# Side-chain substitutions in a minibinder against a YCII-related protein

The target is a bacterial YCII-related domain-containing protein, possibly a single domain of a longer chain.

Target sequence: MRHFFCTLQPPRATFPADITPEESALMQSHANYWRERMKEGYAVVFGPVADPKGAYGILVLQLPDDVSPESLVHEDPVCKANLGFQFDIHPMRAVLPQQG

The binding site has two parts. One runs through helices and a loop from P16 to A31, mixing nonpolar residues such as I19, P21 and M27 with polar D18, S24 and Q28. The other comprises P48 on a strand and the loop residues A50, D51, P52 and A55.

The binder is a helical protein of 74 residues.

Starting sequence: MTVYEELFEVQYRLLEGVREYFTEEEFQGWVDRAREVFDEIEENVEDEDELRDFLENFIELYMEGVGLVAEANR

Computed backbone of the complex, before any changes:
């Protein structure tokens, strides 16, 4: 299993205080997309991070060697909508809780 | 009570929770913006269960943003 840390940067520093209805609907679709990837075992955890310098999202992926992180991310509605969100992918090593 | 009415009451109460960090004009501005977005979502979403999902999602995101502004005003 390979692991990836991903970040989702909003289009502006004032997001989401000035979120539009289109952006709100997009965030719902984005969240639903990754909930489905969690059922498949590909997404480990995702969600927003409250940072005084500006909100952003994170996602941790756990993928077999034959599944491309780029292919999964490019199918996210947030990437397809081209509304100024920036999605980045970083390989990482994960330390996971032991499963009994 | 409609889904709109129920959830706007939730939205208003959440805004009241951070009211002390804003002027009266700023607070009313946050309320007015929430109503604009609620109105537009309701206009574009016919299914009542879907409407609840969209409005709840908006509330979470909106309050994350408003909360960051309130924090900066402490």
């Amino acid at each position: 299993m390979r692991h990836f840390f991903c970040t989702l940067q909003p289009p502006r520093a004032t997001f989401p205080a000035d979120i539009t209805p289109e952006e709100s609907a997009l965030m719902q679709s984005h969240a639903n997309y990754w909930r489905e990837r969690m059922k498949e075992g590909y997404a480990v955890v995702f969600g927003p991070v409250a940072d005084p310098k500006g909100a952003y999202g994170i996602l941790v992926l756990q993928l077999p060697d034959d599944v491309s992180p780029e292919s999964l991310v490019h199918e996210d509605p947030v990437c397809k909508a081209n509304l100024g969100f920036q999605f980045d992918i970083h390989p990482m090593r994960a330390v996971l809780p032991q499963q009994g | 009570m409609t889904v709109y009415e129920e959830l706007f009451e939730v939205q208003y109460r959440l805004l009241e929770g951070v009211r002390e960090y804003f002027t009266e004009e700023e607070f009313q501005g946050w309320v007015d913006r929430a109503r604009e977005v609620f109105d537009e979502i309701e206009e574009n979403v016919e299914d009542e269960d879907e409407l609840r999902d969209f409005l709840e999602n908006f509330i979470e995101l909106y309050m994350e943003g408003v909360g960051l502004v309130a924090e900066a005003n402490r």

On binder helix 2, W30 rests against target A17, R33 against target D18, and V37 and E40 against target P21. On helix 3, F54, N57, F58, L61 and E64 together cover target I19, A25, M27, Q28 and P48.

All structures and binding effects here are computational predictions, not experimental measurements. Each mutant is made from, and compared with, the best design so far, called the parent.

## 1. W30F+V37Y

The W30F+V37Y change is predicted to hurt binding severely. In the parent, these helix 2 residues lie against target A17 and P21, respectively, but the mutant cannot be placed reliably on the target. A smaller ring at 30 may lose packing, or tyrosine may crowd the space that valine fills. The pair does not separate these possibilities.

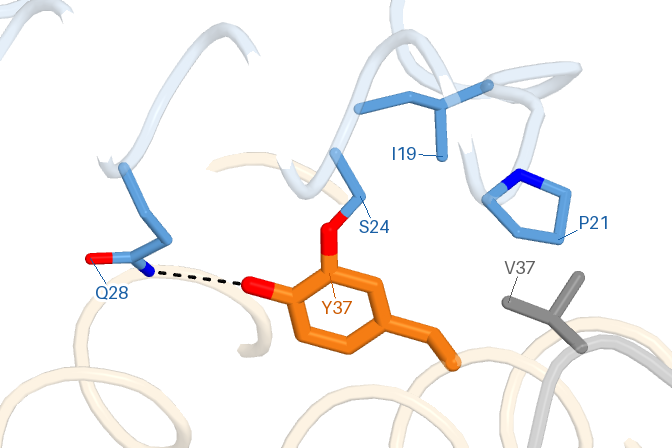
V37Y near target I19, P21, S24 and Q28, with the old side chain gray, the new one orange and target residues blue. These views use one predicted model apiece and draw its polar contacts as dashes; the text follows the consensus of the predictions, so the two can differ.

## 2. F58Y+V66M

The predicted effect of F58Y+V66M on target engagement is a large reduction. On helix 3, F58 normally meets target I19, while V66 only grazes target A17. The mutant has no dependable binding geometry. A hydroxyl added to a nonpolar contact could be costly, although the longer methionine may also contribute.

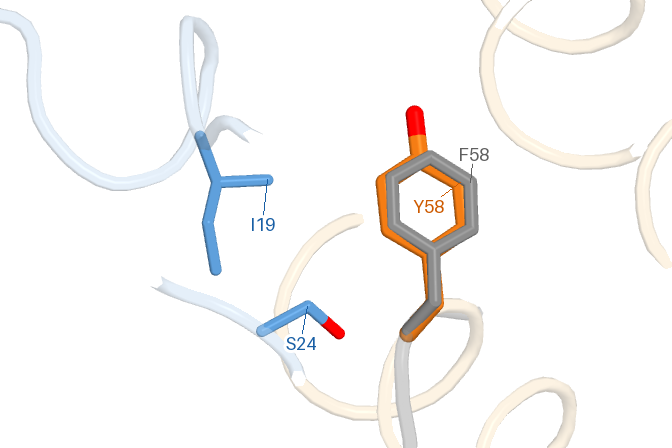
F58Y laid onto the parent's pose, beside target I19 and S24.

## 3. D53E

For D53E, the prediction is a major setback. D53, on helix 3, only brushes target Q28, and glutamate keeps its charge while adding a methylene group. Even so, no convincing complex forms in the model. The contacts do not explain so large an effect.

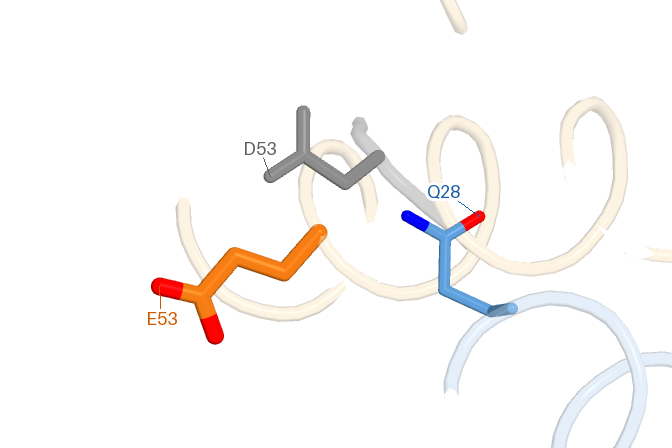
D53E laid onto the parent's pose, beside target Q28.

## 4. E40K+D53E

The E40K+D53E change is expected to hurt binding badly. It reverses the charge of a helix 2 residue that rests on target P21, and the binder's placement becomes uncertain. Because D53E alone is already very damaging, this mutant says little about lysine at 40.

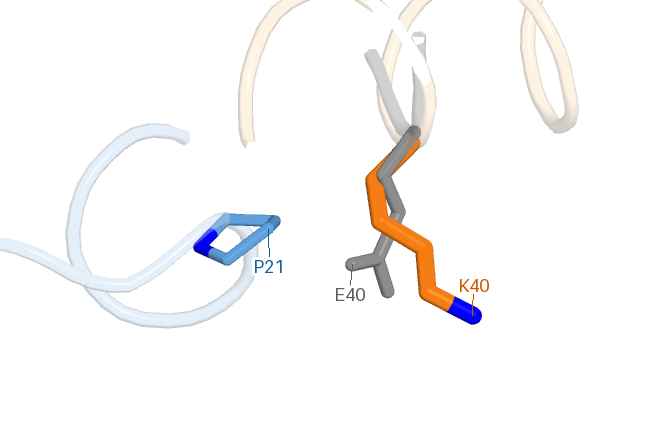
E40K beside target P21.

## 5. E64K

With E64K, modelled engagement falls far below the parent's. E64, on helix 3, lies against target P48, whereas the lysine mutant has no reliable docked position. Lysine is longer and oppositely charged, and either property may suit the largely nonpolar surface around this proline poorly.

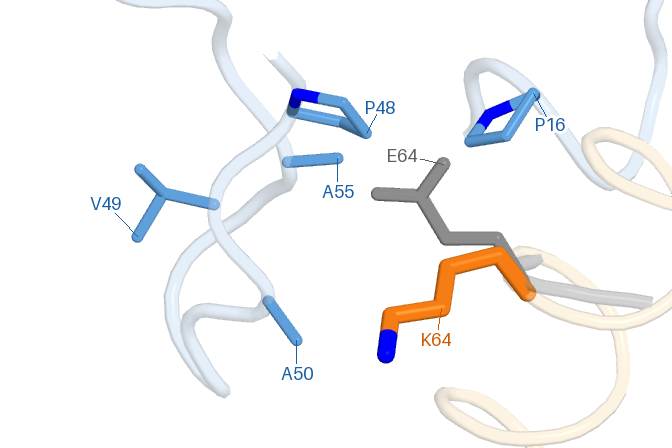
E64K laid onto the parent's pose, near target P16, P48, V49, A50 and A55.

## 6. R33M+E64R

R33M+E64R amounts to a large predicted setback, with no trustworthy model of the complex. Methionine removes a positive charge from helix 2 beside the acidic target D18, while arginine introduces one near target P48. The result agrees with that of E64K, but either substitution could be responsible.

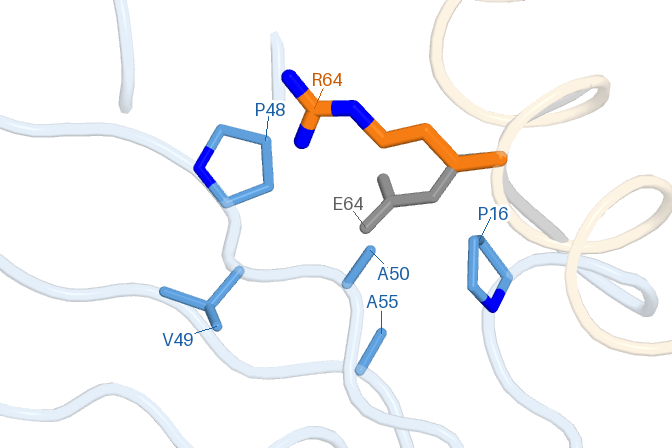
E64R laid onto the parent's pose, near target P16, P48, V49, A50 and A55.

## 7. R33N

The R33N change is computed to weaken binding sharply. The parent's arginine reaches target D18, and without it the binding arrangement is uncertain. Asparagine is short and neutral, which suggests that this parent depends on arginine's reach or charge.

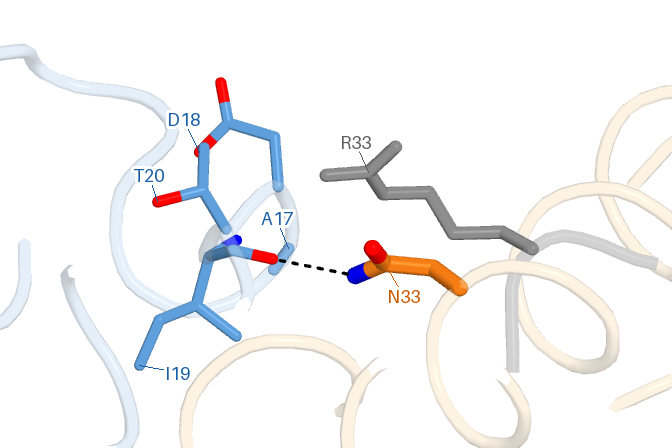
R33N near target A17, D18, I19 and T20.

## 8. F58V+L68F

The effect of F58V+L68F is a steep drop in predicted engagement. Both positions lie on helix 3, where F58 covers target I19 and L68 skims target A50, D51 and A55. Valine may leave a gap, or phenylalanine may crowd the loop, but the mutant yields no credible pose to inspect. The starting design is still the parent.

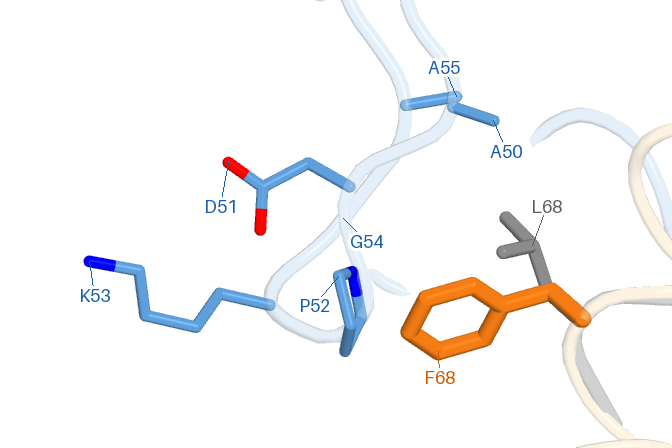
L68F laid onto the parent's pose, beside target residues A50 through A55.

## 9. F54H

For F54H, the prediction is a large improvement. Histidine keeps phenylalanine's packing against target A25 and Q28 and also reaches target S24, hydrogen bonding to its side chain and backbone. Further along helix 3, L61 gains contact with target P16, while N57 stops packing against target Q28.

A polar side chain probably suits this partly polar surface better than a hydrocarbon ring does. F54H is carried forward.

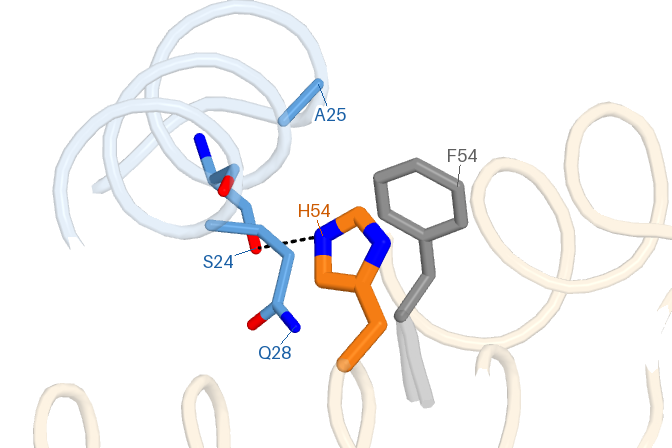
F54H beside target S24, A25 and Q28.

## 10. N57L+E64I

The N57L+E64I change is predicted to help binding greatly. In the parent, N57 hydrogen bonds to target Q28, and E64 touches target A50 and bonds to its backbone. Leucine instead lies against target M27 and Q28, while isoleucine spans target P16, P48 and A50.

Burying nonpolar surface along helix 3 seems to outweigh the lost hydrogen bonds, for which water competes. Neither substitution can be credited alone, and both join F54H in the parent.

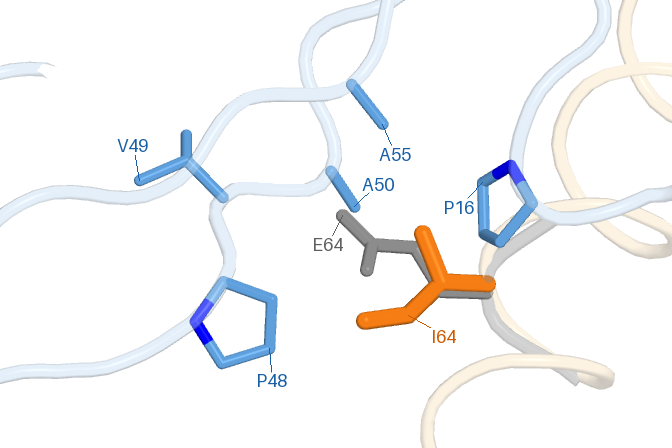
E64I near target P16, P48, V49, A50 and A55.

## 11. I64A

With I64A, computed engagement is greatly reduced. Alanine keeps none of isoleucine's contacts with target P16, P48 and A50, and binder L68 also loses its packing against target D51. Since both side chains are nonpolar, the comparison suggests that position 64 needs enough bulk to reach the target.

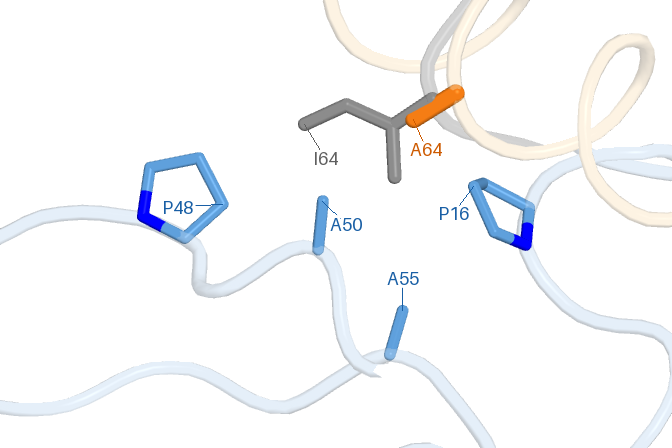
I64A near target P16, P48, A50 and A55.

## 12. I41R+G65S

I41R+G65S is a major setback in the predictions. Position 41, on helix 2, stays marginal, grazing target P21 and A25 instead of S24. On helix 3, serine turns glycine's faint contact with target P16 and A17 into packing and hydrogen bonds to the A17 backbone, but binder I64 loses target P16.

Added contacts therefore need not improve a design. Serine may disturb a close fit, though the new charge at 41 could also be responsible.

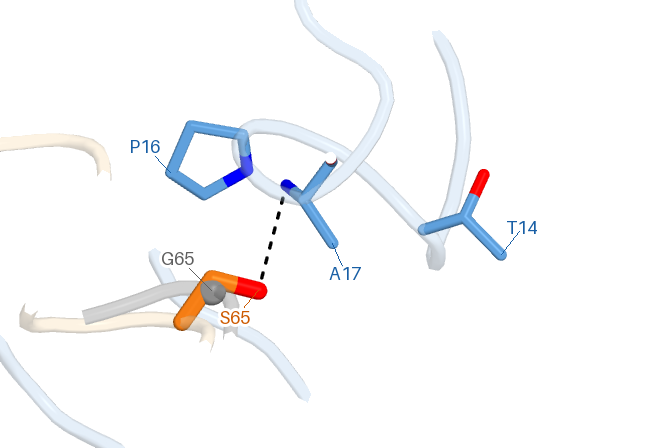
G65S near target T14, P16 and A17.

## 13. F58R+V66T

The F58R+V66T change is expected to damage binding heavily, and the complex cannot be modelled with confidence. Arginine replaces the ring against target I19 with a charged group, while threonine adds polarity near target A17. Loss of the nonpolar contact at 58 is a plausible cause, but it is not tested alone.

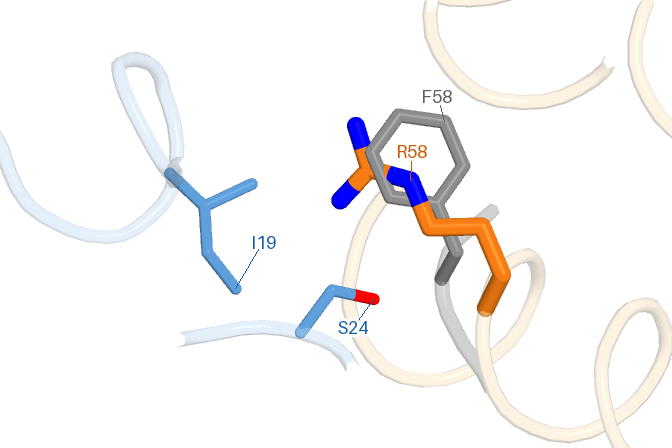
F58R beside target I19 and S24.

## 14. V37W+I64F

The modelled effect of V37W+I64F is much weaker engagement. Tryptophan keeps valine's contact with target P21, adds T20 and hydrogen bonds to the I19 backbone. Phenylalanine extends isoleucine's footprint to target V49 and A55.

Neighboring binder residues shift, however: L61 loses target P48, L68 trades target D51 for A50, and R33 gains a hydrogen bond to the target backbone at A17 while losing that at I19. One or both large rings may force a less favorable fit.

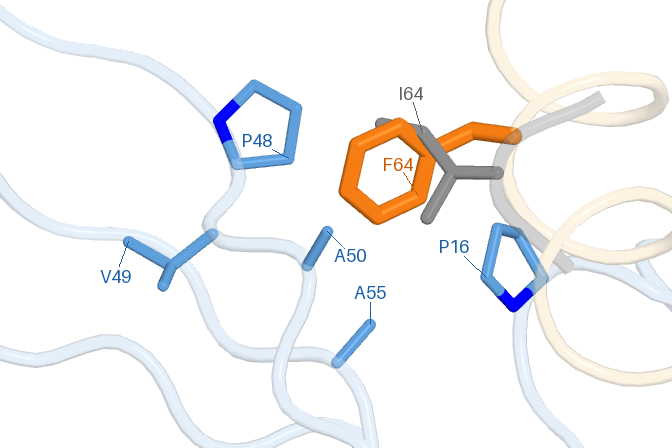
I64F near target P16, P48, V49, A50 and A55.

## 15. F58Y+I64Y

For F58Y+I64Y, the computed result is a setback. Y58 preserves the contact with target I19. Y64 keeps target P16 and A50, adds A55 and hydrogen bonds to the V49 backbone, but gives up P48. Packing also lapses between binder R33 and target D18, and between binder L68 and target D51. A ring at 64 may again fit less well than isoleucine, although F58Y could share the cost.

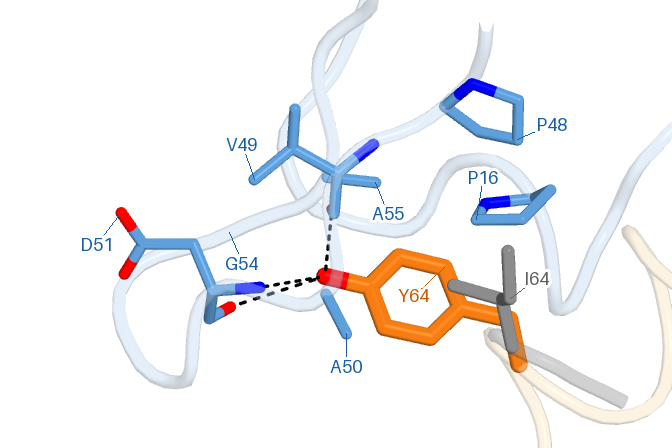
I64Y near target P16, P48, V49, A50, D51, G54 and A55.

## 16. G65F

The G65F change is predicted to hurt binding severely. Glycine lies close to target P16 and A17 with little contact, and phenylalanine leaves the binder without a well-defined pose. Helix 3 probably passes too near the target here to admit a large side chain.

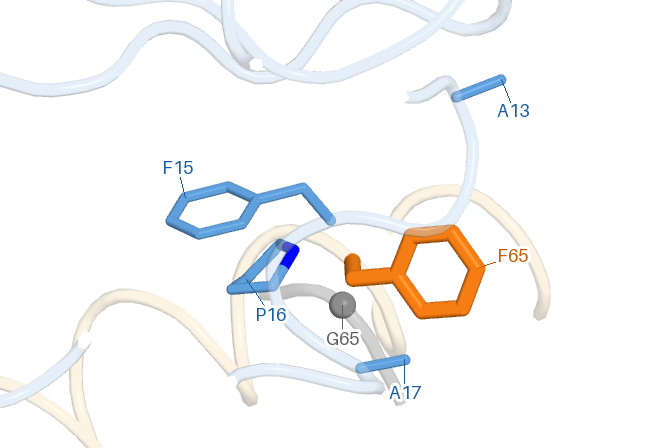
G65F near target A13, F15, P16 and A17.

## 17. R33N+L57I

With R33N+L57I, predicted engagement is comparable to the parent's. N33 loses arginine's packing against target D18 and its hydrogen bonds to the D18 and I19 backbone. I57 retains target Q28 but loses M27.

These losses do not explain a neutral result. R33N is very damaging in the starting design, so the revised helix 3 may make arginine less necessary, or L57I may compensate. Neither substitution is kept.

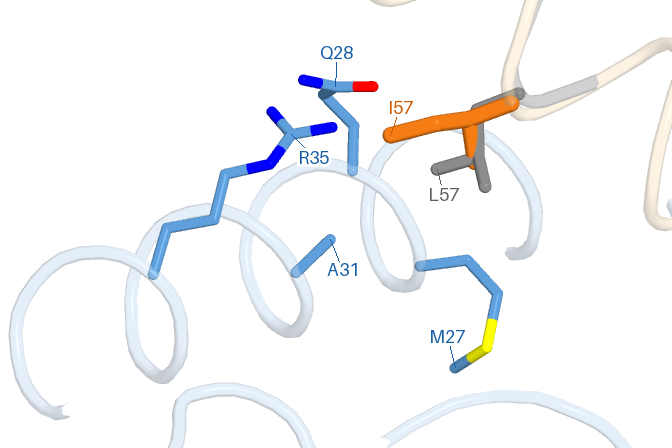
L57I near target M27, Q28, A31 and R35.

## 18. E40Y+H54N

E40Y+H54N is a predicted improvement. Tyrosine lies against target P21, as glutamate does, and binder E36 now joins it there. N54 gives up histidine's contact with target A25 but keeps Q28, to which it hydrogen bonds through its own backbone. Binder L61 and I64 both lose target P16.

Aromatic rings often pack well against proline, and asparagine keeps position 54 polar, so either substitution could supply the gain. Both are carried forward.

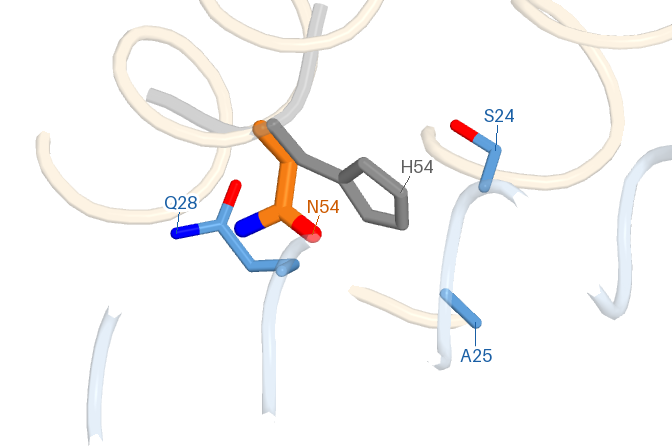
H54N beside target S24, A25 and Q28.

## The resulting design

The best design is mutant 18, which carries E40Y+F54N+N57L+E64I relative to the start and is predicted to bind far better, with a confidently modelled interface.

Final sequence: MTVYEELFEVQYRLLEGVREYFTEEEFQGWVDRAREVFDYIEENVEDEDELRDNLELFIELYMIGVGLVAEANR

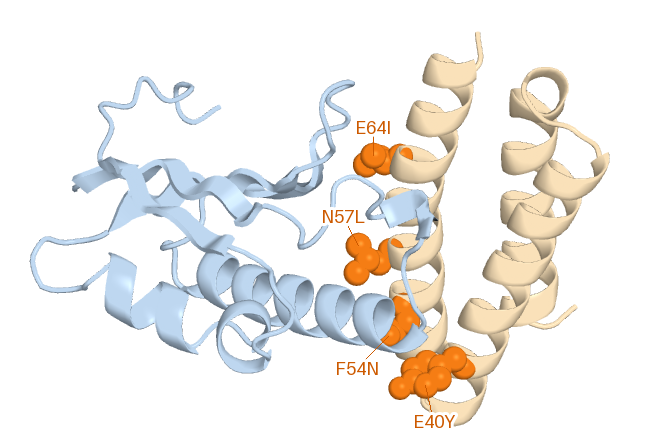
The final complex, with the target pale blue, the binder pale orange and side chains that differ from the start as orange spheres.

## What the target wants from a binder

The predictions favor a mostly nonpolar face on binder helix 3: L57 against target M27 and Q28, F58 against I19, L61 against M27 and P48, I64 against P48 and A50, and L68 against A50 and D51. A medium-sized aliphatic side chain appears best at 64. Position 54, beside target Q28, favors a polar residue such as histidine or asparagine, and position 65 does best as glycine.

On binder helix 2, the favored design places W30 against target A17 and gathers E36, V37 and Y40 around target P21. R33 meets target D18 and hydrogen bonds to the A17 backbone, although its importance seems to depend on the rest of the interface.

Single substitutions argue against lysine or alanine at 64, phenylalanine at 65 and, in the starting design, glutamate at 53 or asparagine at 33. The predictions also disfavor replacing F58 or placing aromatic rings at 37 or 64, but that evidence comes only from paired substitutions and is less certain.